# Tuning a minibinder against a Nocardioides pyridoxamine 5'-phosphate oxidase family protein

The starting design is a 94-residue minibinder of strands and helices, modelled against a pyridoxamine 5'-phosphate oxidase family protein from Nocardioides. All structures and binding effects here are computed, not measured.

Target: MPTLTSMSSSECWQQLGERGVGRIGFDRGRGPRIHPVDYAVHDRRIYVRTSRDSELADFVAMFGDGALVSFEVDQVTDVTDGRWSVLIAARIDTPPTDGEEAALEQPTPTPSGHRGFLVRLSPVEVTGRRLVEVPRGVTSRSTGGSS

Starting binder: MKVIKKIKFKVKTKDGKDDAFIAARELDGKLKFGIKIGNKNFIIEIDDYKKVVKNGKIKIEDLKEDFKDILEEIVTEEGKEEIVKVLNEILKEL

The binder lays its sheet against a short target helix and nearby loops. Binder Phe21, Asn41 and Ile43 gather around target Phe63, while binder Arg25 and Lys32 form salt bridges with target Asp58. The fifth strand runs beside the target's Arg28–Arg30 loop, and Asp66, on the binder's second helix, pairs with target Arg30.

Each trial mutates the parent sequence, meaning the best design so far. Mutations always refer to the binder.

## Trial 1: Lys6Asn + Ile70Met

Lys6Asn + Ile70Met is predicted to make a poorer binder than the parent sequence. Loop residue Lys6 only grazes target Met62 and Asp65, and Asn6 keeps no steady contact. On the second helix, Met70 rests against target Arg30, which Ile70 just brushes. Losing a positive charge near Asp65 may outweigh that packing. Both mutations are dropped.

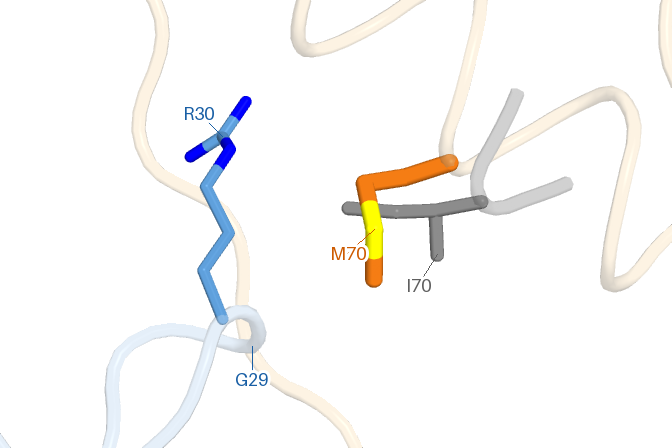
Ile70Met beside target Gly29 and Arg30, with the old side chain gray, the new one orange and target residues blue. The close-ups each come from a single predicted structure, whose polar contacts are dashed; the text counts only contacts that most of the models share.

## Trial 2: Val3Ile + Asp66Pro

With Val3Ile + Asp66Pro, predicted binding deteriorates. Ile3, on the first strand, sits more firmly against target Ala61. Pro66 still touches target Arg30 but gives up the aspartate's salt bridge, and proline can also strain a helix. The parent sequence stays.

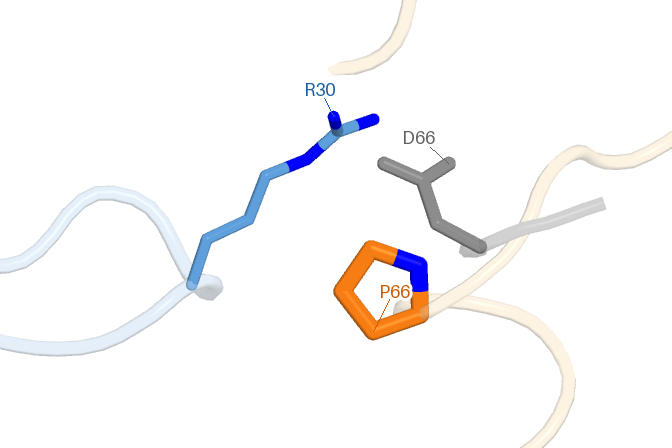
Asp66Pro beside target Arg30.

## Trial 3: Phe42Tyr + Phe67Asp

Phe42Tyr + Phe67Asp likely makes the binder tighter. Tyr42 lies against target Gly29 just as the phenylalanine does. On the second helix, Asp67 turns a position without steady target contact into a salt bridge with Arg30. Binder Asp28 also pairs with target Arg52. The new charge pairing is a plausible cause, though neither mutation is tested alone. Both carry forward.

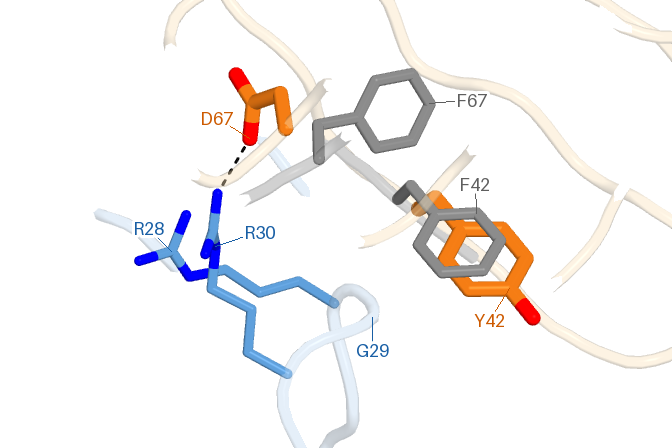
Phe42Tyr + Phe67Asp near target Arg28, Gly29 and Arg30.

## Trial 4: Lys36Val + Tyr42Glu

The Lys36Val + Tyr42Glu variant is modelled as a far worse binder than the parent sequence. No reliable pose emerges, so its contacts cannot be read. In the parent, Lys36 on the fourth strand skims target Phe63, and Tyr42 covers target Gly29. Replacing that flat ring with a charge may be costly, but this is conjecture. Neither mutation is kept.

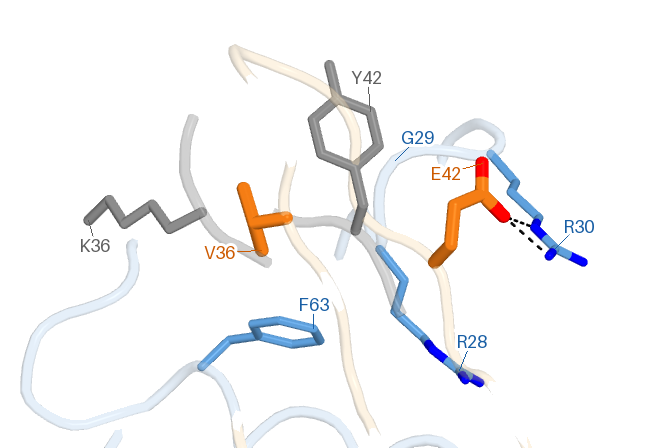
Lys36Val + Tyr42Glu with target Arg28, Gly29, Arg30 and Phe63.

## Trial 5: Leu27Asp + Asn41Gln

The model suggests that Leu27Asp + Asn41Gln lowers affinity. Binder Leu27, on the third strand, leans on target Arg52 and Asp53. The aspartate swaps that packing for a salt bridge to Arg52, while binder Asp28 loses its own, so the bridge seems merely to move. Gln41 keeps the asparagine's contacts. The pair is discarded.

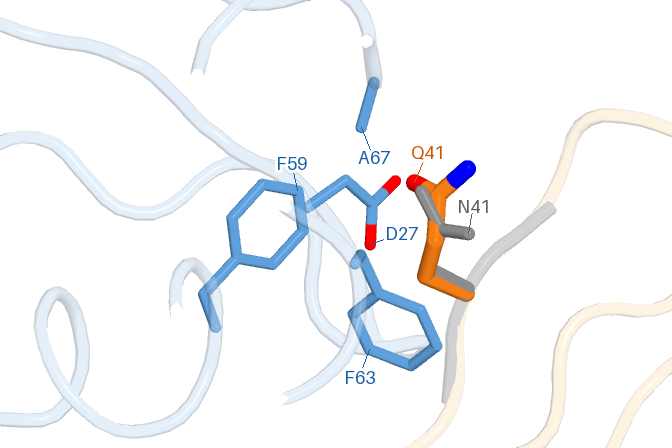
Asn41Gln near target Asp27, Phe59, Phe63 and Ala67.

## Trial 6: Phe33Met + Asn41Gly

Phe33Met + Asn41Gly seems to hurt predicted binding badly. Position 33 is only marginally in touch with target Met62 either way. Gly41 keeps the backbone hydrogen bond to target Gly29 but has no side chain to meet Phe59 and Phe63. Binder Ile43 also loses its backbone bond to target Arg28, suggesting that flexible glycine loosens the strand. The parent sequence stands.

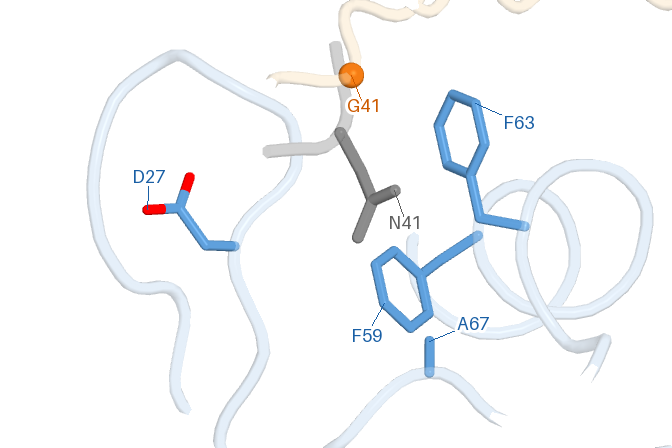
Asn41Gly near target Asp27, Phe59, Phe63 and Ala67.

## Trial 7: Lys6Glu + Ala23Glu

Lys6Glu + Ala23Glu is predicted to leave a much poorer binder. The complex has no dependable pose. In the parent, small Ala23 on the third strand fits against target Met62, where a glutamate would probably be crowded and partly buried. Glu6 could also repel target Asp65. Both are rejected.

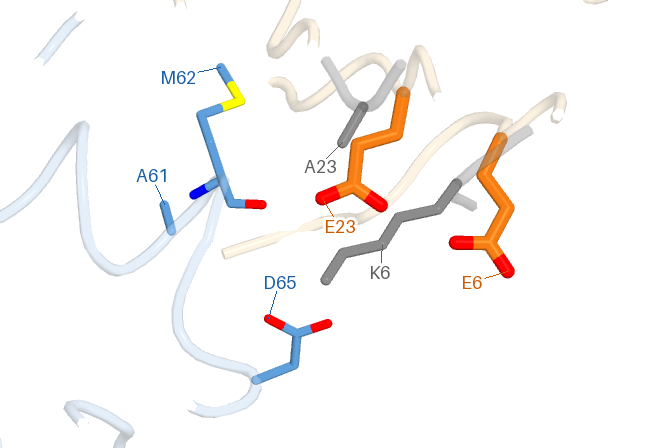
Lys6Glu + Ala23Glu with target Ala61, Met62 and Asp65.

## Trial 8: Phe21Met + Ile43Pro

With Phe21Met + Ile43Pro, computed binding falls below that of the parent sequence. Met21 still meets target Phe63. Ile43 makes a backbone hydrogen bond to target Arg28 and packs against Arg28, Asp58, Phe59, Met62 and Phe63, but proline retains only the Arg28 packing. Its compact ring and missing amide hydrogen probably suit this strand poorly. Neither mutation carries forward.

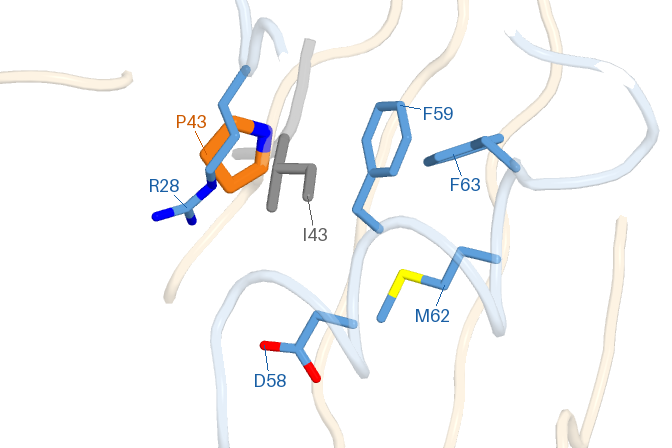
Ile43Pro among target Arg28, Asp58, Phe59, Met62 and Phe63.

## Trial 9: Asp67Ala + Ile70Lys

Asp67Ala + Ile70Lys likely makes the binder far looser. Ala67 gives up the salt bridge to target Arg30, and Lys70 merely brushes Gly29, whereas the parent's isoleucine now rests on Arg30. An acid and a hydrophobic neighbour appear to suit that arginine better than another positive charge. Binder Asn41 and Ile43 also lose touch with target Phe59. The pair is dropped.

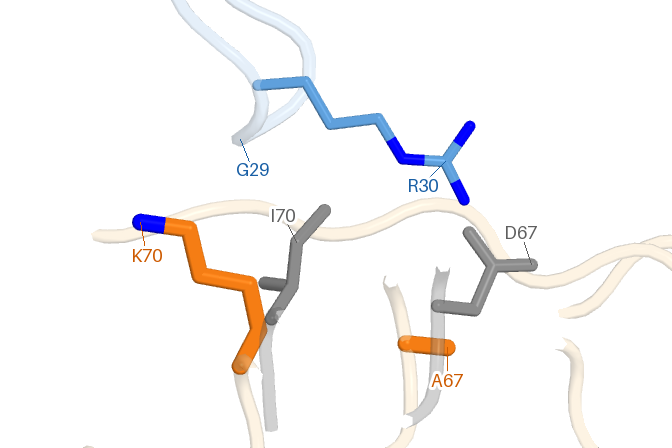
Asp67Ala + Ile70Lys beside target Gly29 and Arg30.

## Trial 10: Asn41Tyr

The Asn41Tyr variant is computed to bind better than the parent sequence. Tyrosine preserves the backbone hydrogen bond to target Gly29 and the packing on Phe59 and Phe63, and extends to target Ala67. This lone mutation earns the credit, probably because a ring covers the hydrophobic patch better than a small amide. The gain comes despite binder Asp28 losing its bridge to target Arg52. Tyr41 is kept.

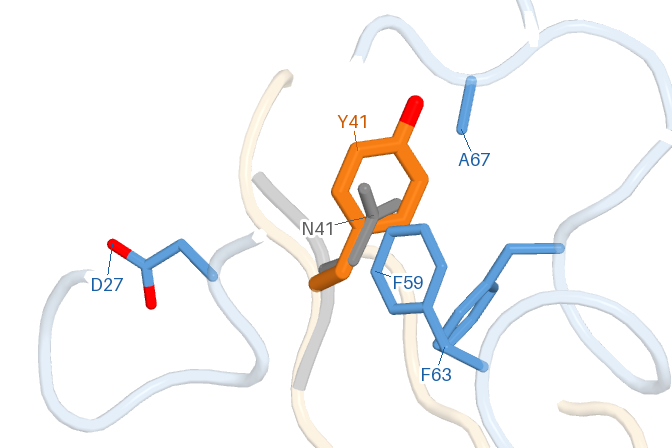
Asn41Tyr near target Asp27, Phe59, Phe63 and Ala67.

## Trial 11: Phe21Trp + Arg25Gln

The model suggests that Phe21Trp + Arg25Gln leaves affinity much lower. Trp21 stays on target Phe63. Arg25, on the third strand, bridges to target Asp58, hydrogen-bonds to the Arg52 backbone and lies along Ala57, Ala61 and Met62. Shorter, neutral glutamine holds only Met62, and binder Ala23 and Leu27 lose their packing too. The missing arginine is the likelier cause. Both are discarded.

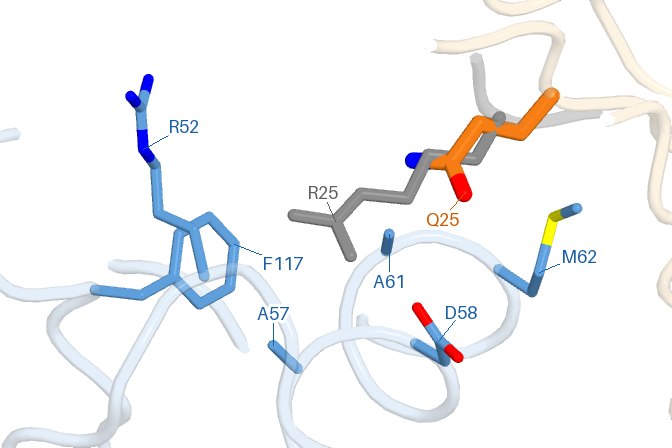
Arg25Gln near target Arg52, Ala57, Asp58, Ala61 and Met62.

## Trial 12: Tyr42Trp + Ile43Met

Tyr42Trp + Ile43Met seems to do heavy damage to predicted binding. Trp42 still covers target Gly29, but Met43 loses the backbone bond to Arg28 and the packing on Asp58 and Phe59. Binder Tyr41 also slips off target Ala67. Branched isoleucine may brace the strand better, or the bulkier tryptophan may displace it. The parent sequence is retained.

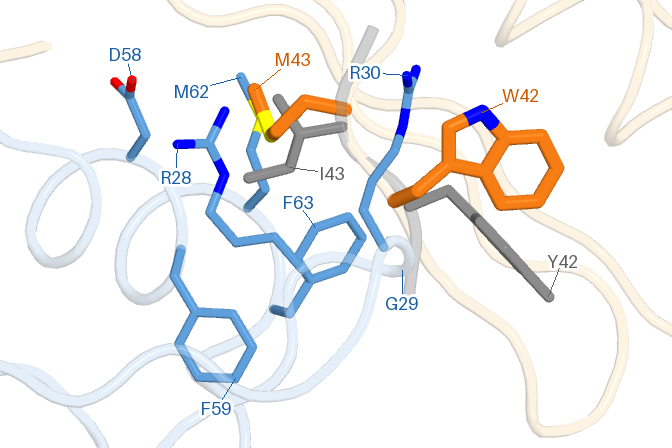
Tyr42Trp + Ile43Met with the target's Arg28–Arg30 loop, Asp58, Phe59, Met62 and Phe63.

## Trial 13: Asp28Asn + Val53Lys

Asp28Asn + Val53Lys is predicted to give a better binder than the parent sequence. Neither position, one in a loop and one on the first helix, has steady target contact before or after, so contacts do not explain the gain. The binder does become more positive, which might suit an acidic target surface. Both carry forward.

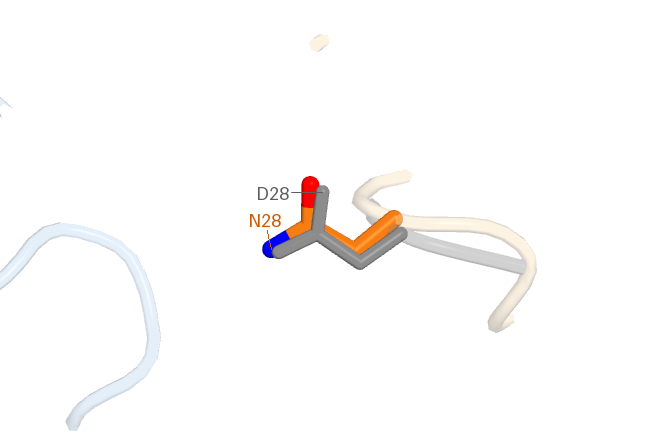
Asp28Asn, with no target residue close enough to be drawn.

## Trial 14: Arg25Glu + Tyr41Phe

With Arg25Glu + Tyr41Phe, modelled binding deteriorates sharply. Phe41 reproduces the tyrosine's contacts. Glu25, however, puts a negative charge beside target Asp58 in place of a salt bridge, and loses the hydrogen bond to the Arg52 backbone. Repulsion probably adds to the cost of removing arginine. Neither mutation is kept.

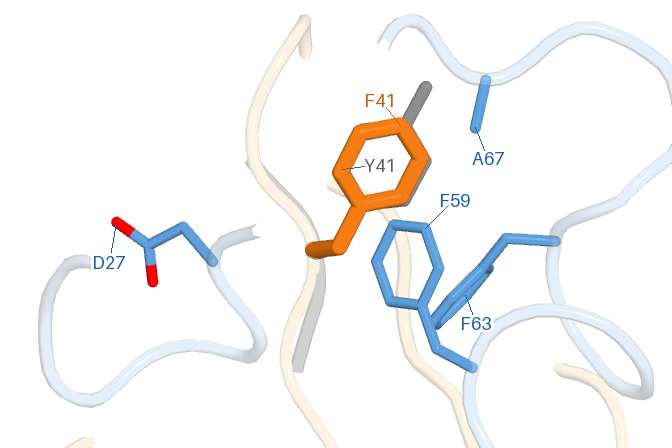
Tyr41Phe near target Asp27, Phe59, Phe63 and Ala67.

## Trial 15: Arg25Leu + Phe33Leu

Arg25Leu + Phe33Leu likely makes a much looser binder. Leu25 packs against target Asp58 and Met62 but offers neither the salt bridge nor the hydrogen bond, so hydrophobic contact alone appears insufficient. Position 33 remains at the fringe of target Met62, though the smaller side chain could affect the binder's fold. The pair is rejected.

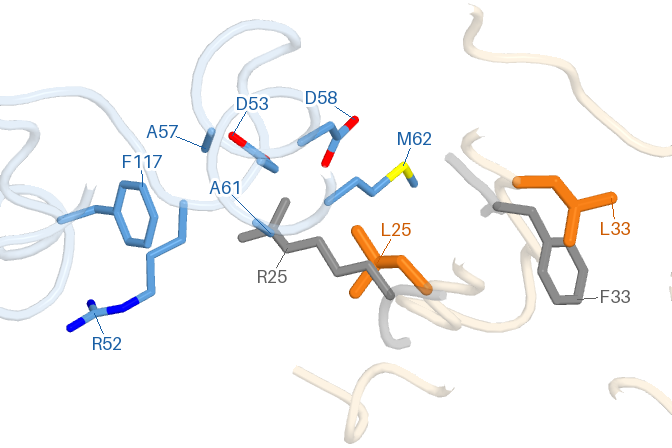
Arg25Leu + Phe33Leu near target Arg52, Asp58, Ala61 and Met62.

## Trial 16: Ile43Thr

The Ile43Thr variant is predicted to bind worse than the parent sequence. Threonine keeps the backbone bond and packing with target Arg28 and adds hydrogen bonds to Arg28 and Arg30, but lets go of Asp58, Phe59, Met62 and Phe63. With no other mutation involved, this suggests that polar contacts to the loop cannot replace packing on the helix. Ile43 stays.

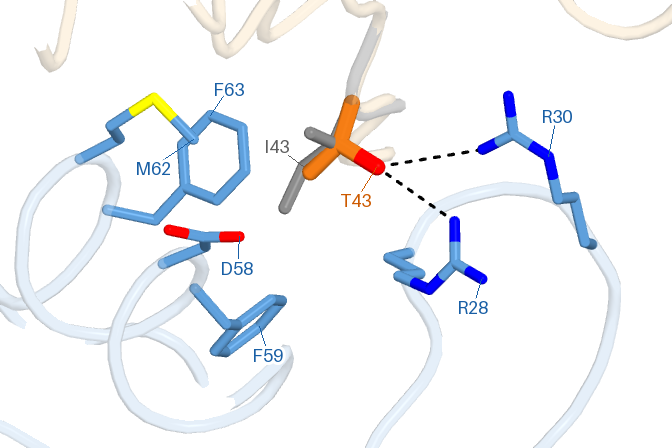
Ile43Thr among target Arg28, Arg30, Asp58, Phe59, Met62 and Phe63.

## The final design

The best design comes from trial 13 and carries Asp28Asn + Asn41Tyr + Phe42Tyr + Val53Lys + Phe67Asp. It is predicted to bind far better than the start, with a confidently modelled interface.

Final binder: MKVIKKIKFKVKTKDGKDDAFIAARELNGKLKFGIKIGNKYYIIEIDDYKKVKKNGKIKIEDLKEDDKDILEEIVTEEGKEEIVKVLNEILKEL

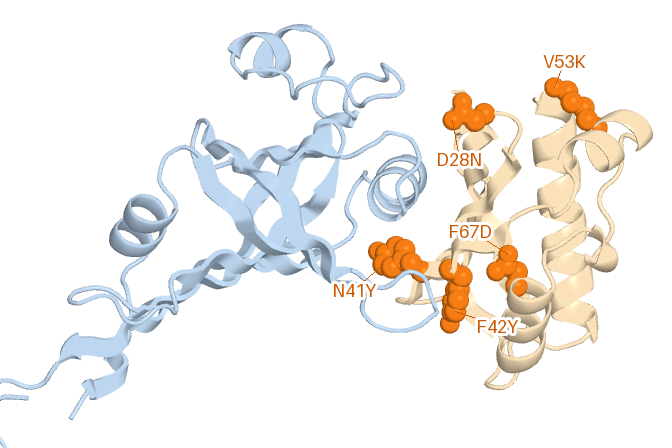
The final complex, with the target pale blue, the binder pale orange and side chains that differ from the start as orange spheres.

## What this target wants from a binder

The predictions favor hydrophobic cover over target Phe59, Met62 and Phe63. The best evidence is for binder Tyr41 and Ile43, each supported by a single-mutation trial, and their backbones also bond to target Gly29 and Arg28. Binder Phe21 and Ala23 complete that cover, and Tyr42 lies over target Gly29.

Around this patch, the predictions favor complementary charges. Binder Arg25 and Lys32 meet target Asp58, and binder Lys6 meets target Asp65. Binder Asp67, supported by Ile70, holds target Arg30. Every variant that replaces Arg25 is predicted to be far worse, although each carries a second mutation.

The predictions argue against shrinking binder position 43 or making it polar. With less certainty, since these come from paired mutations, they also disfavor glycine or proline in the fifth strand, glutamate at binder positions 23, 25 or 42, and lysine facing target Arg30.